# A nanobody against a DUF503 protein

The target, a DUF503 domain-containing protein from Candidatus Coatesbacteria: MLYVGVLEAELFIPEARSKKERRRVVNSLKERARSRYKIAAAEVGDADRLQAATLAFATAAGSCTTVEETLDTIERLVYSGEAEVTWIRRAVRSAEELWD

The starting nanobody (VHH), numbered sequentially: EVQLVESGGGLVQAGGSLGLSCSASGLTVSNYAMGWYRQAPGKQREFVARILGLFGIDYADTVKGRFTISRDNAKNTVYLQMNSLKPEDTAVYYCSSKLSPDETYWGQGTLVTVSS

Backbone model:
Amino acid sequence: MLYVGVLEAELFIPEARSKKERRRVVNSLKERARSRYKIAAAEVGDADRLQAATLAFATAAGSCTTVEETLDTIERLVYSGEAEVTWIRRAVRSAEELWD
Amino acid sequence: EVQLVESGGGLVQAGGSLGLSCSASGLTVSNYAMGWYRQAPGKQREFVARILGLFGIDYADTVKGRFTISRDNAKNTVYLQMNSLKPEDTAVYYCSSKLSPDETYWGQGTLVTVSS
């Protein structure tokens, strides 16, 4: 059965003094999620804030356990970076919950 | 419907300890940012502690080393263990859940009174 997992994290980036510095931090996290773990990653929300960013991640697998483990890995990745996590949420949904 | 119900408040002498509980329904505590805030009479509600996902735990500077936030996912409950209590810790303590950047749910509050 298809399971989909999502995670959103809001980050505070105290060292970002320019859009270039902010983008480096954000892109580093997105690139690591995509290349190392094959996880969809995107910035969402208002990108004009220099010291804040919201990142979204998504993954899919054939078991709930696999999706949960991938979300755990994403959390470790996000907490390992230069930015401080100020807010986070996650969810796992089955295909039946998605298709009305 | 989300409900957060605090318990464990009461009267305690300075230097003592008290444990608060927040029982949640309508959400899974491990999926959301969960926190404790407090409000003393005539003051603004202030941050005490929060637990963010698997690894994030933050405390206000005024309670670091004395208070511990934790959760029990099987009971869908968040805790605040308060040690070395001071009269300044007297307040109504509220459990919170931040479901989105703009959506925060609050419990009814539980009163903690610390006497000298």

The site combined a helical face of the target (Asp72, Glu75, Arg76, Tyr79) with a strand running from Val85 to Ala91, near Glu10. The binder's CDR2 loop lay against the helix and the start of the strand, while CDR1 and CDR3 met the strand. Every structure and outcome below was computed, and nothing was measured. Each round altered the template, the best design up to that point, and was compared with it. All changes were in the binder.

## The loops along the strand and helix

For the p.Leu99Val variant of round 1, the predicted strength of binding persisted. Both residues at this CDR3 position made a backbone hydrogen bond to the target's Arg89, which probably left the side chain little to do. The template kept leucine.

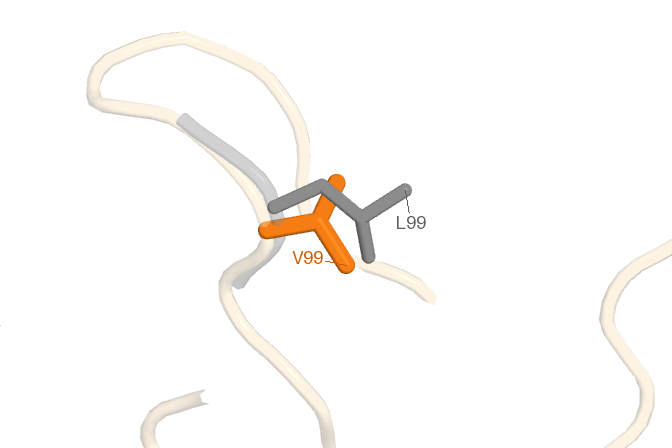
The p.Leu99Val change, with no target residue near enough to draw; close-ups show old side chains in gray, new ones in orange and target residues in blue. These views use one predicted model apiece and draw its polar contacts as dashes; the discussion ignores those that don't recur across predictions.

In round 2, our model suggested that p.Ser30Tyr hindered recognition of the target. Ser30, in CDR1, had only grazed the target's Arg90, and the variant could not be placed reliably. A bulky ring may have been hard to accommodate there.

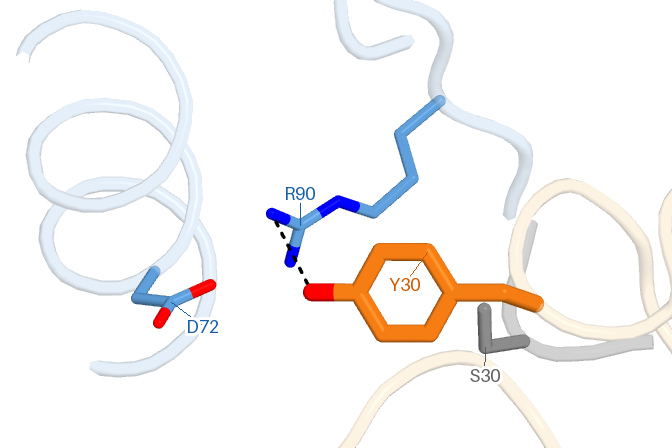
The p.Ser30Tyr change beside target Asp72 and Arg90.

In round 3, p.Tyr32Met/p.Phe55Ile/p.Lys98Arg/p.Leu99Met reduced predicted binding. Two aromatic rings were removed: Tyr32 had rested on the target's Arg89, and Phe55 on Glu75, Arg76 and Tyr79. The CDR3 residues bonded to Trp87 and Arg89 were also replaced. No dependable complex emerged, and no single change could be blamed.

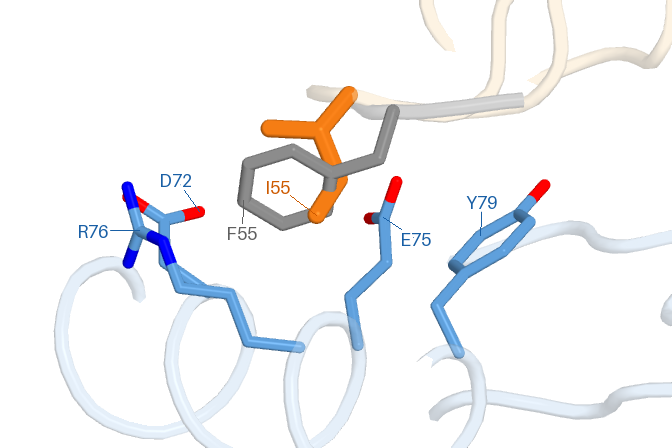
The p.Phe55Ile change with target Asp72, Glu75, Arg76 and Tyr79.

Predicted affinity after p.Phe55Trp, in round 4, stood below that of the template. Tryptophan preserved aromatic character, yet its position against the target helix was uncertain. The surface that had held phenylalanine may not have suited a larger double ring.

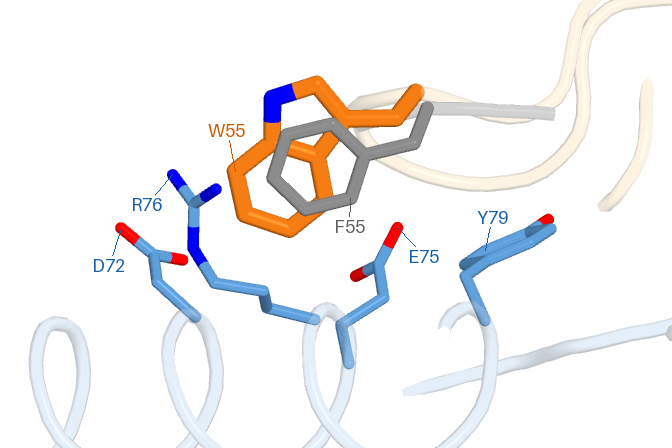
The p.Phe55Trp change with target Asp72, Glu75, Arg76 and Tyr79.

For the p.Lys98Ile variant of round 5, the computed strength of binding shrank. Lys98, in CDR3, had lain against the target's Trp87 and joined it through a backbone hydrogen bond. The variant found no convincing orientation, perhaps because a branched, nonpolar side chain fitted poorly there.

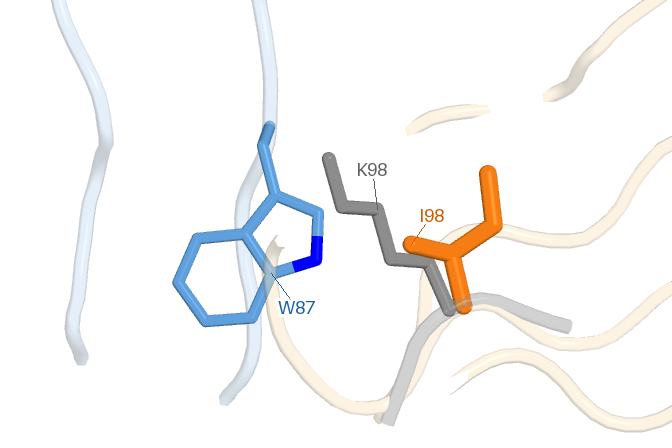
The p.Lys98Ile change beside target Trp87.

In round 6, modelling suggested that p.Leu52Pro/p.Gly53Ser/p.Leu99Gln/p.Ser100Asp impaired recognition. Leu52 had contacted the target's Val85 and Thr86 and made a backbone hydrogen bond to Tyr79, whereas Gly53 and Ser100 had made only glancing contacts. Proline followed by the loss of a glycine could have reshaped CDR2, but the unresolved binding mode left the cause open.

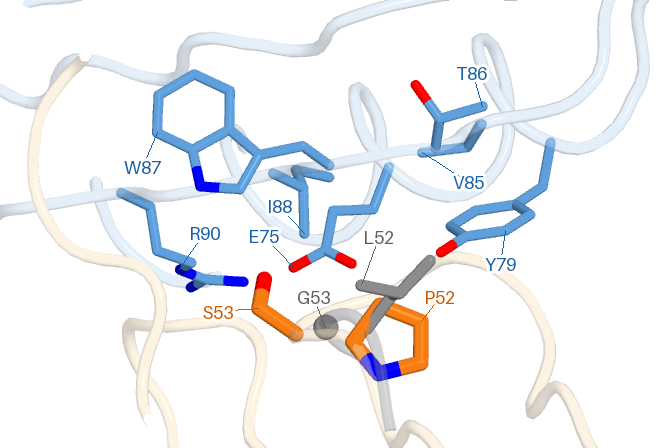
The p.Leu52Pro and p.Gly53Ser changes laid onto the template's pose, near target Glu75, Tyr79, Val85 and Thr86.

In round 7, p.Arg50Val/p.Leu54Met/p.Phe55Tyr/p.Gly56Asp lowered expected binding. These CDR2 changes affected Leu54, which had covered the target's Asp72 and Glu75, its neighbour Phe55, and Gly56, whose backbone had bonded to Tyr79. They also removed a positive charge and added a negative one, possibly a poor exchange near an acidic patch. The docking was too uncertain to confirm this.

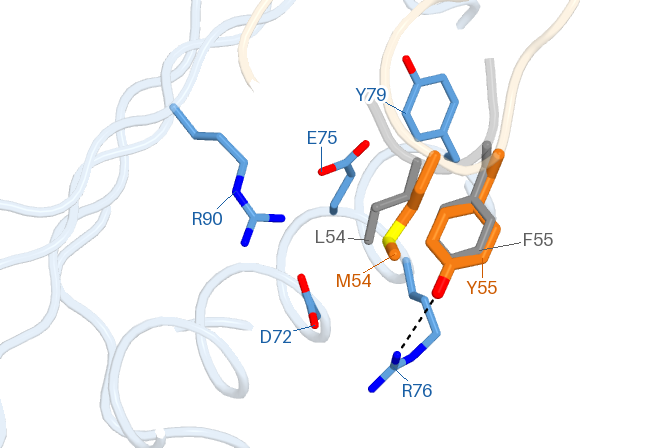
The p.Phe55Tyr and p.Leu54Met changes with target Asp72, Glu75, Arg76 and Tyr79.

## CDR1 and the target strand

Modelled affinity after p.Tyr32Gln, in round 8, fell below that of the template, which was still the starting design. An aromatic ring offers a broad face to an arginine such as the target's Arg89. Glutamine lacks that face, which may explain why no trustworthy complex formed.

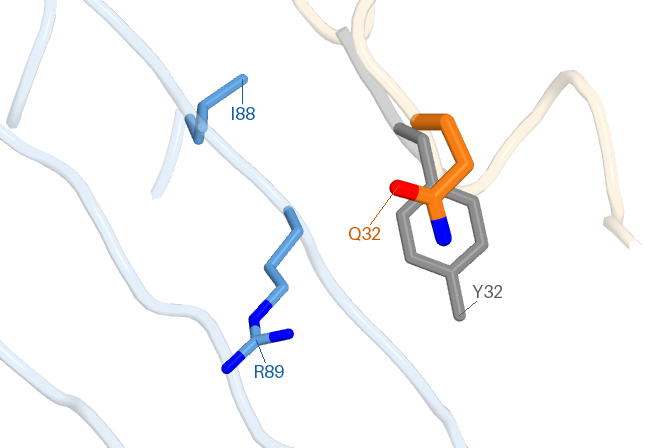
The p.Tyr32Gln change beside target Ile88 and Arg89.

For the p.Ala33Pro variant of round 9, the predicted strength of binding grew greatly. Ala33 had shared a main-chain hydrogen bond with the target's Ile88. Proline, which has no amide hydrogen, gave up that bond and nestled against Trp87 and Ile88, while the binder's Pro101 gained contact with Glu10. Nonpolar packing, and perhaps a stiffer loop, apparently outweighed the lost bond. This variant became the template.

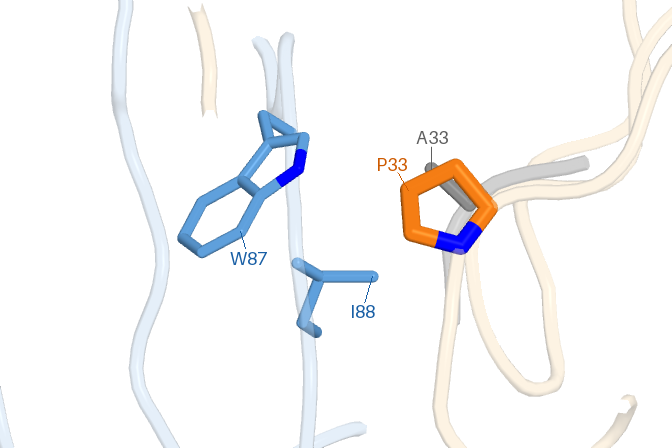
The p.Ala33Pro change beside target Trp87 and Ile88.

## CDR2 and its neighbouring loops

In round 10, our model suggested that p.Leu52Asn/p.Leu54Ile/p.Gly56Asp/p.Leu99Pro severely hindered recognition. Ile54 and Pro99 preserved their predecessors' contacts, and Asp56 gained a hydrogen bond and packing with the target's Tyr79. However, Asn52 only brushed the surface that leucine had engaged, Pro33 lost Ile88, and Pro101 lost Glu10. Looser nonpolar packing was a plausible cause, although the changes were not separated.

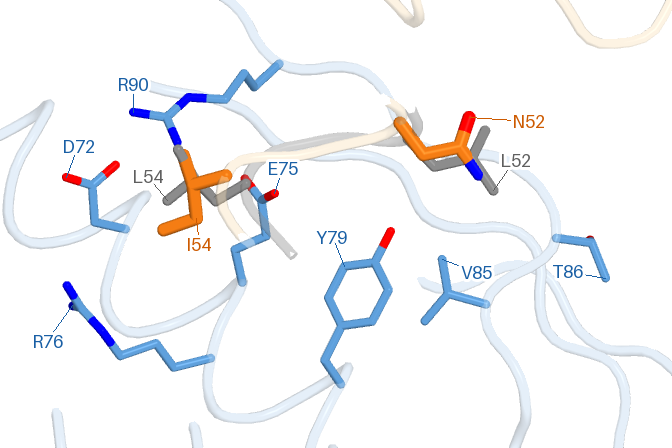
The p.Leu52Asn and p.Leu54Ile changes with target Asp72, Glu75, Tyr79, Val85 and Thr86.

In round 11, p.Gly53Thr sharply reduced predicted binding. Gly53 had sat just within reach of the target's Glu75 and Ile88, and the variant had no credible placement. The position probably needed glycine's small size or backbone freedom, consistent with the serine-containing variant of round 6.

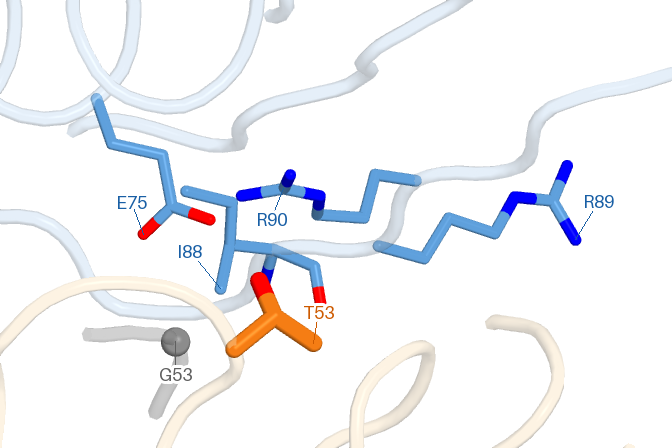
The p.Gly53Thr change laid onto the template's pose, near target Glu75 and Ile88.

Computed affinity after p.Pro33Glu, in round 12, stood far below that of the template. Glutamate merely skimmed the target's Thr86, Trp87 and Ile88, and Pro101 lost Glu10. The binder's Asn31 and Arg50 gained hydrogen bonds to the target backbone, and Leu52 reached Trp87, without making up the loss. This supported the inference that position 33 preferred a compact, nonpolar ring.

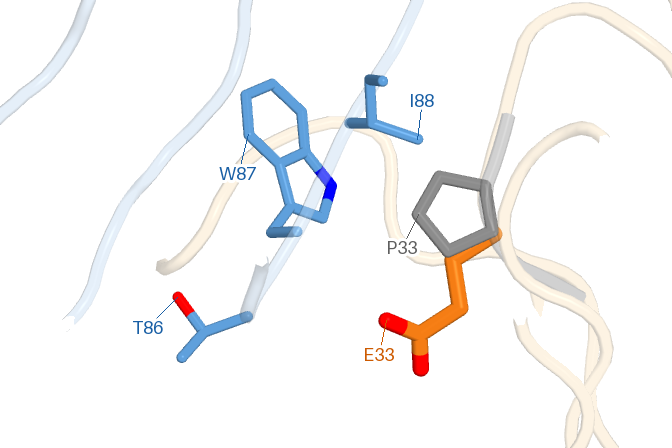
The p.Pro33Glu change beside target Thr86, Trp87 and Ile88.

For the p.Phe55Leu/p.Leu99Phe/p.Ser100Arg/p.Pro101Ile variant of round 13, the expected strength of binding shrank markedly. The ring against the target helix disappeared, as did the proline touching Glu10 and Trp87, and CDR3 became bulkier. With the complex poorly defined, these effects could not be disentangled.

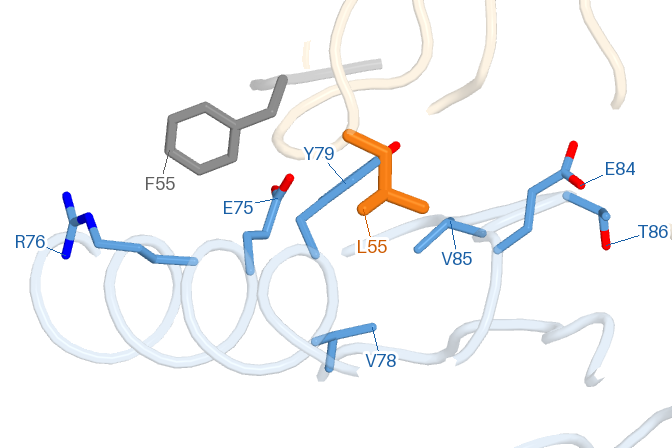
The p.Phe55Leu change laid onto the template's pose, near target Glu75, Arg76 and Tyr79.

In round 14, modelling suggested that p.Lys98Ser left recognition essentially unaffected. Serine hydrogen-bonded to the target's Trp87, where lysine had made a backbone bond, although Pro101 lost contact with Glu10. A positive charge thus seemed dispensable in this template, and the earlier isoleucine result may have reflected shape or polarity. Lysine was retained.

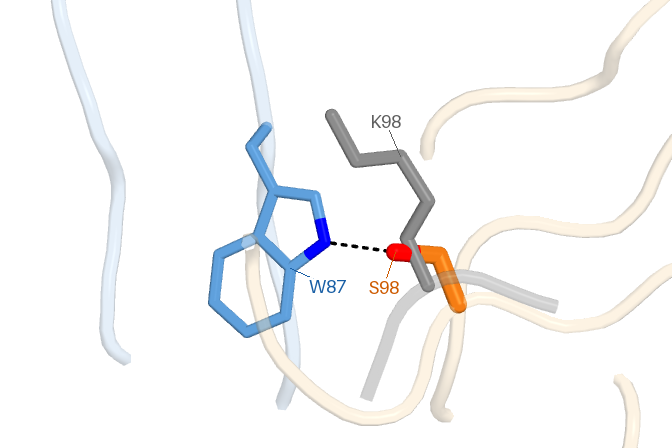
The p.Lys98Ser change beside target Trp87.

In round 15, p.Asn31Gly/p.Leu52Ile/p.Leu54Asp/p.Phe55Val greatly reduced predicted binding. Asn31 lost the side chain that had touched the target's Arg90, and branched residues replaced Leu52 and Phe55. Aspartate at position 54 would have faced the target's Asp72 and Glu75, inviting repulsion. No reliable arrangement was found to distinguish these possibilities.

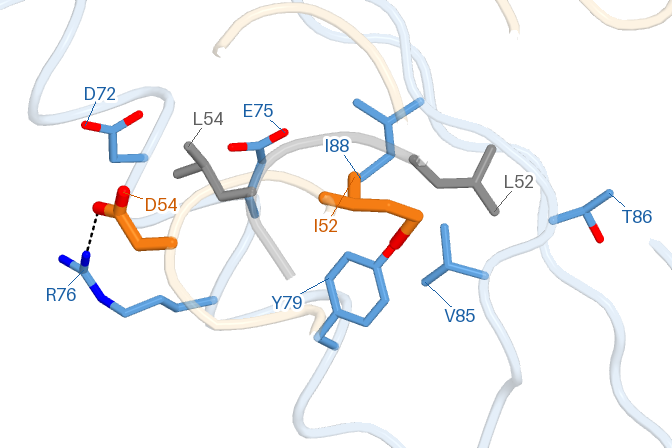
The p.Leu52Ile and p.Leu54Asp changes with target Asp72, Glu75, Tyr79 and Thr86.

Predicted affinity after p.Asn31Thr/p.Leu54Arg/p.Gly56Lys/p.Ser100Thr, in round 16, stood above that of the template. Arg54 kept the backbone bond to the target's Glu75 and formed a salt bridge with Asp72, despite lying against the like-charged Arg90. Lys56 settled against Tyr79, and Thr100 added a backbone hydrogen bond to Trp87. Thr31 kept the main-chain bond with Arg90 but not the packing.

Elsewhere, the binder's Leu52 gained Val85 and Trp87, Phe55 shifted from Tyr79 toward Asp72, and Leu99 lost its bond to Arg89. Charge complementarity may have helped, but the gain belonged to the four changes together, and all were kept.

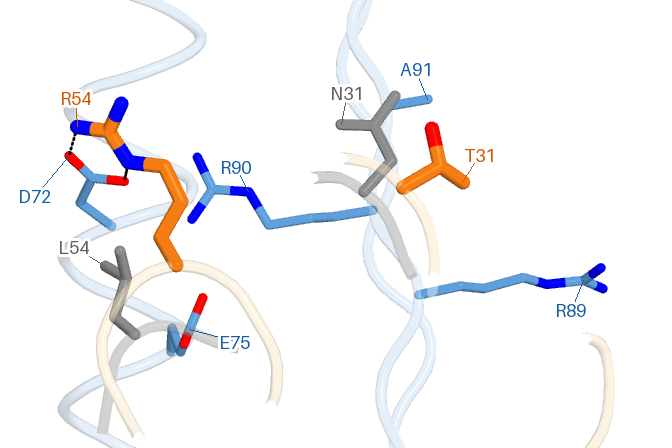
The p.Leu54Arg and p.Asn31Thr changes with target Asp72, Glu75, Arg89 and Arg90.

## The whole interface

The best design combined p.Ala33Pro with the changes of round 16. It was predicted to bind far better than the starting nanobody, with moderate confidence in the modelled interface.

Its sequence: EVQLVESGGGLVQAGGSLGLSCSASGLTVSTYPMGWYRQAPGKQREFVARILGRFKIDYADTVKGRFTISRDNAKNTVYLQMNSLKPEDTAVYYCSSKLTPDETYWGQGTLVTVSS

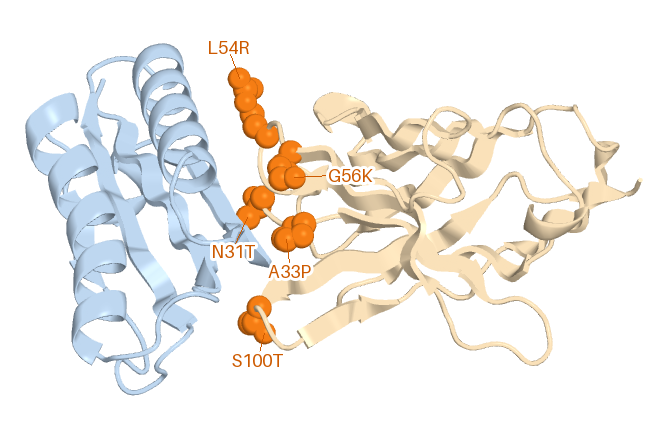
The final complex, with the target in pale blue, the binder in pale orange and side chains differing from the start as orange spheres.

Along the target strand, the predictions favored proline at binder position 33 against Trp87 and Ile88, the only single change that brought a gain. They also favored Tyr32 against Arg89, and retained Leu52 against Val85 and Trp87 and Pro101 against Glu10 and Trp87. Positions 31, 98 and 100 supplied backbone hydrogen bonds; position 98 accepted lysine or serine, and position 99 leucine or valine.

At the helix, the predictions favored Gly53 and Phe55, with support from a combined change for long, basic side chains at position 54, opposite Asp72, and position 56, on Tyr79. They disfavored tyrosine at 30, glutamine at 32, glutamate at 33, threonine at 53, tryptophan at 55 and isoleucine at 98. Aspartate at 54 or 56 and replacements of Leu52 also appeared best avoided, although these were seen only alongside other changes.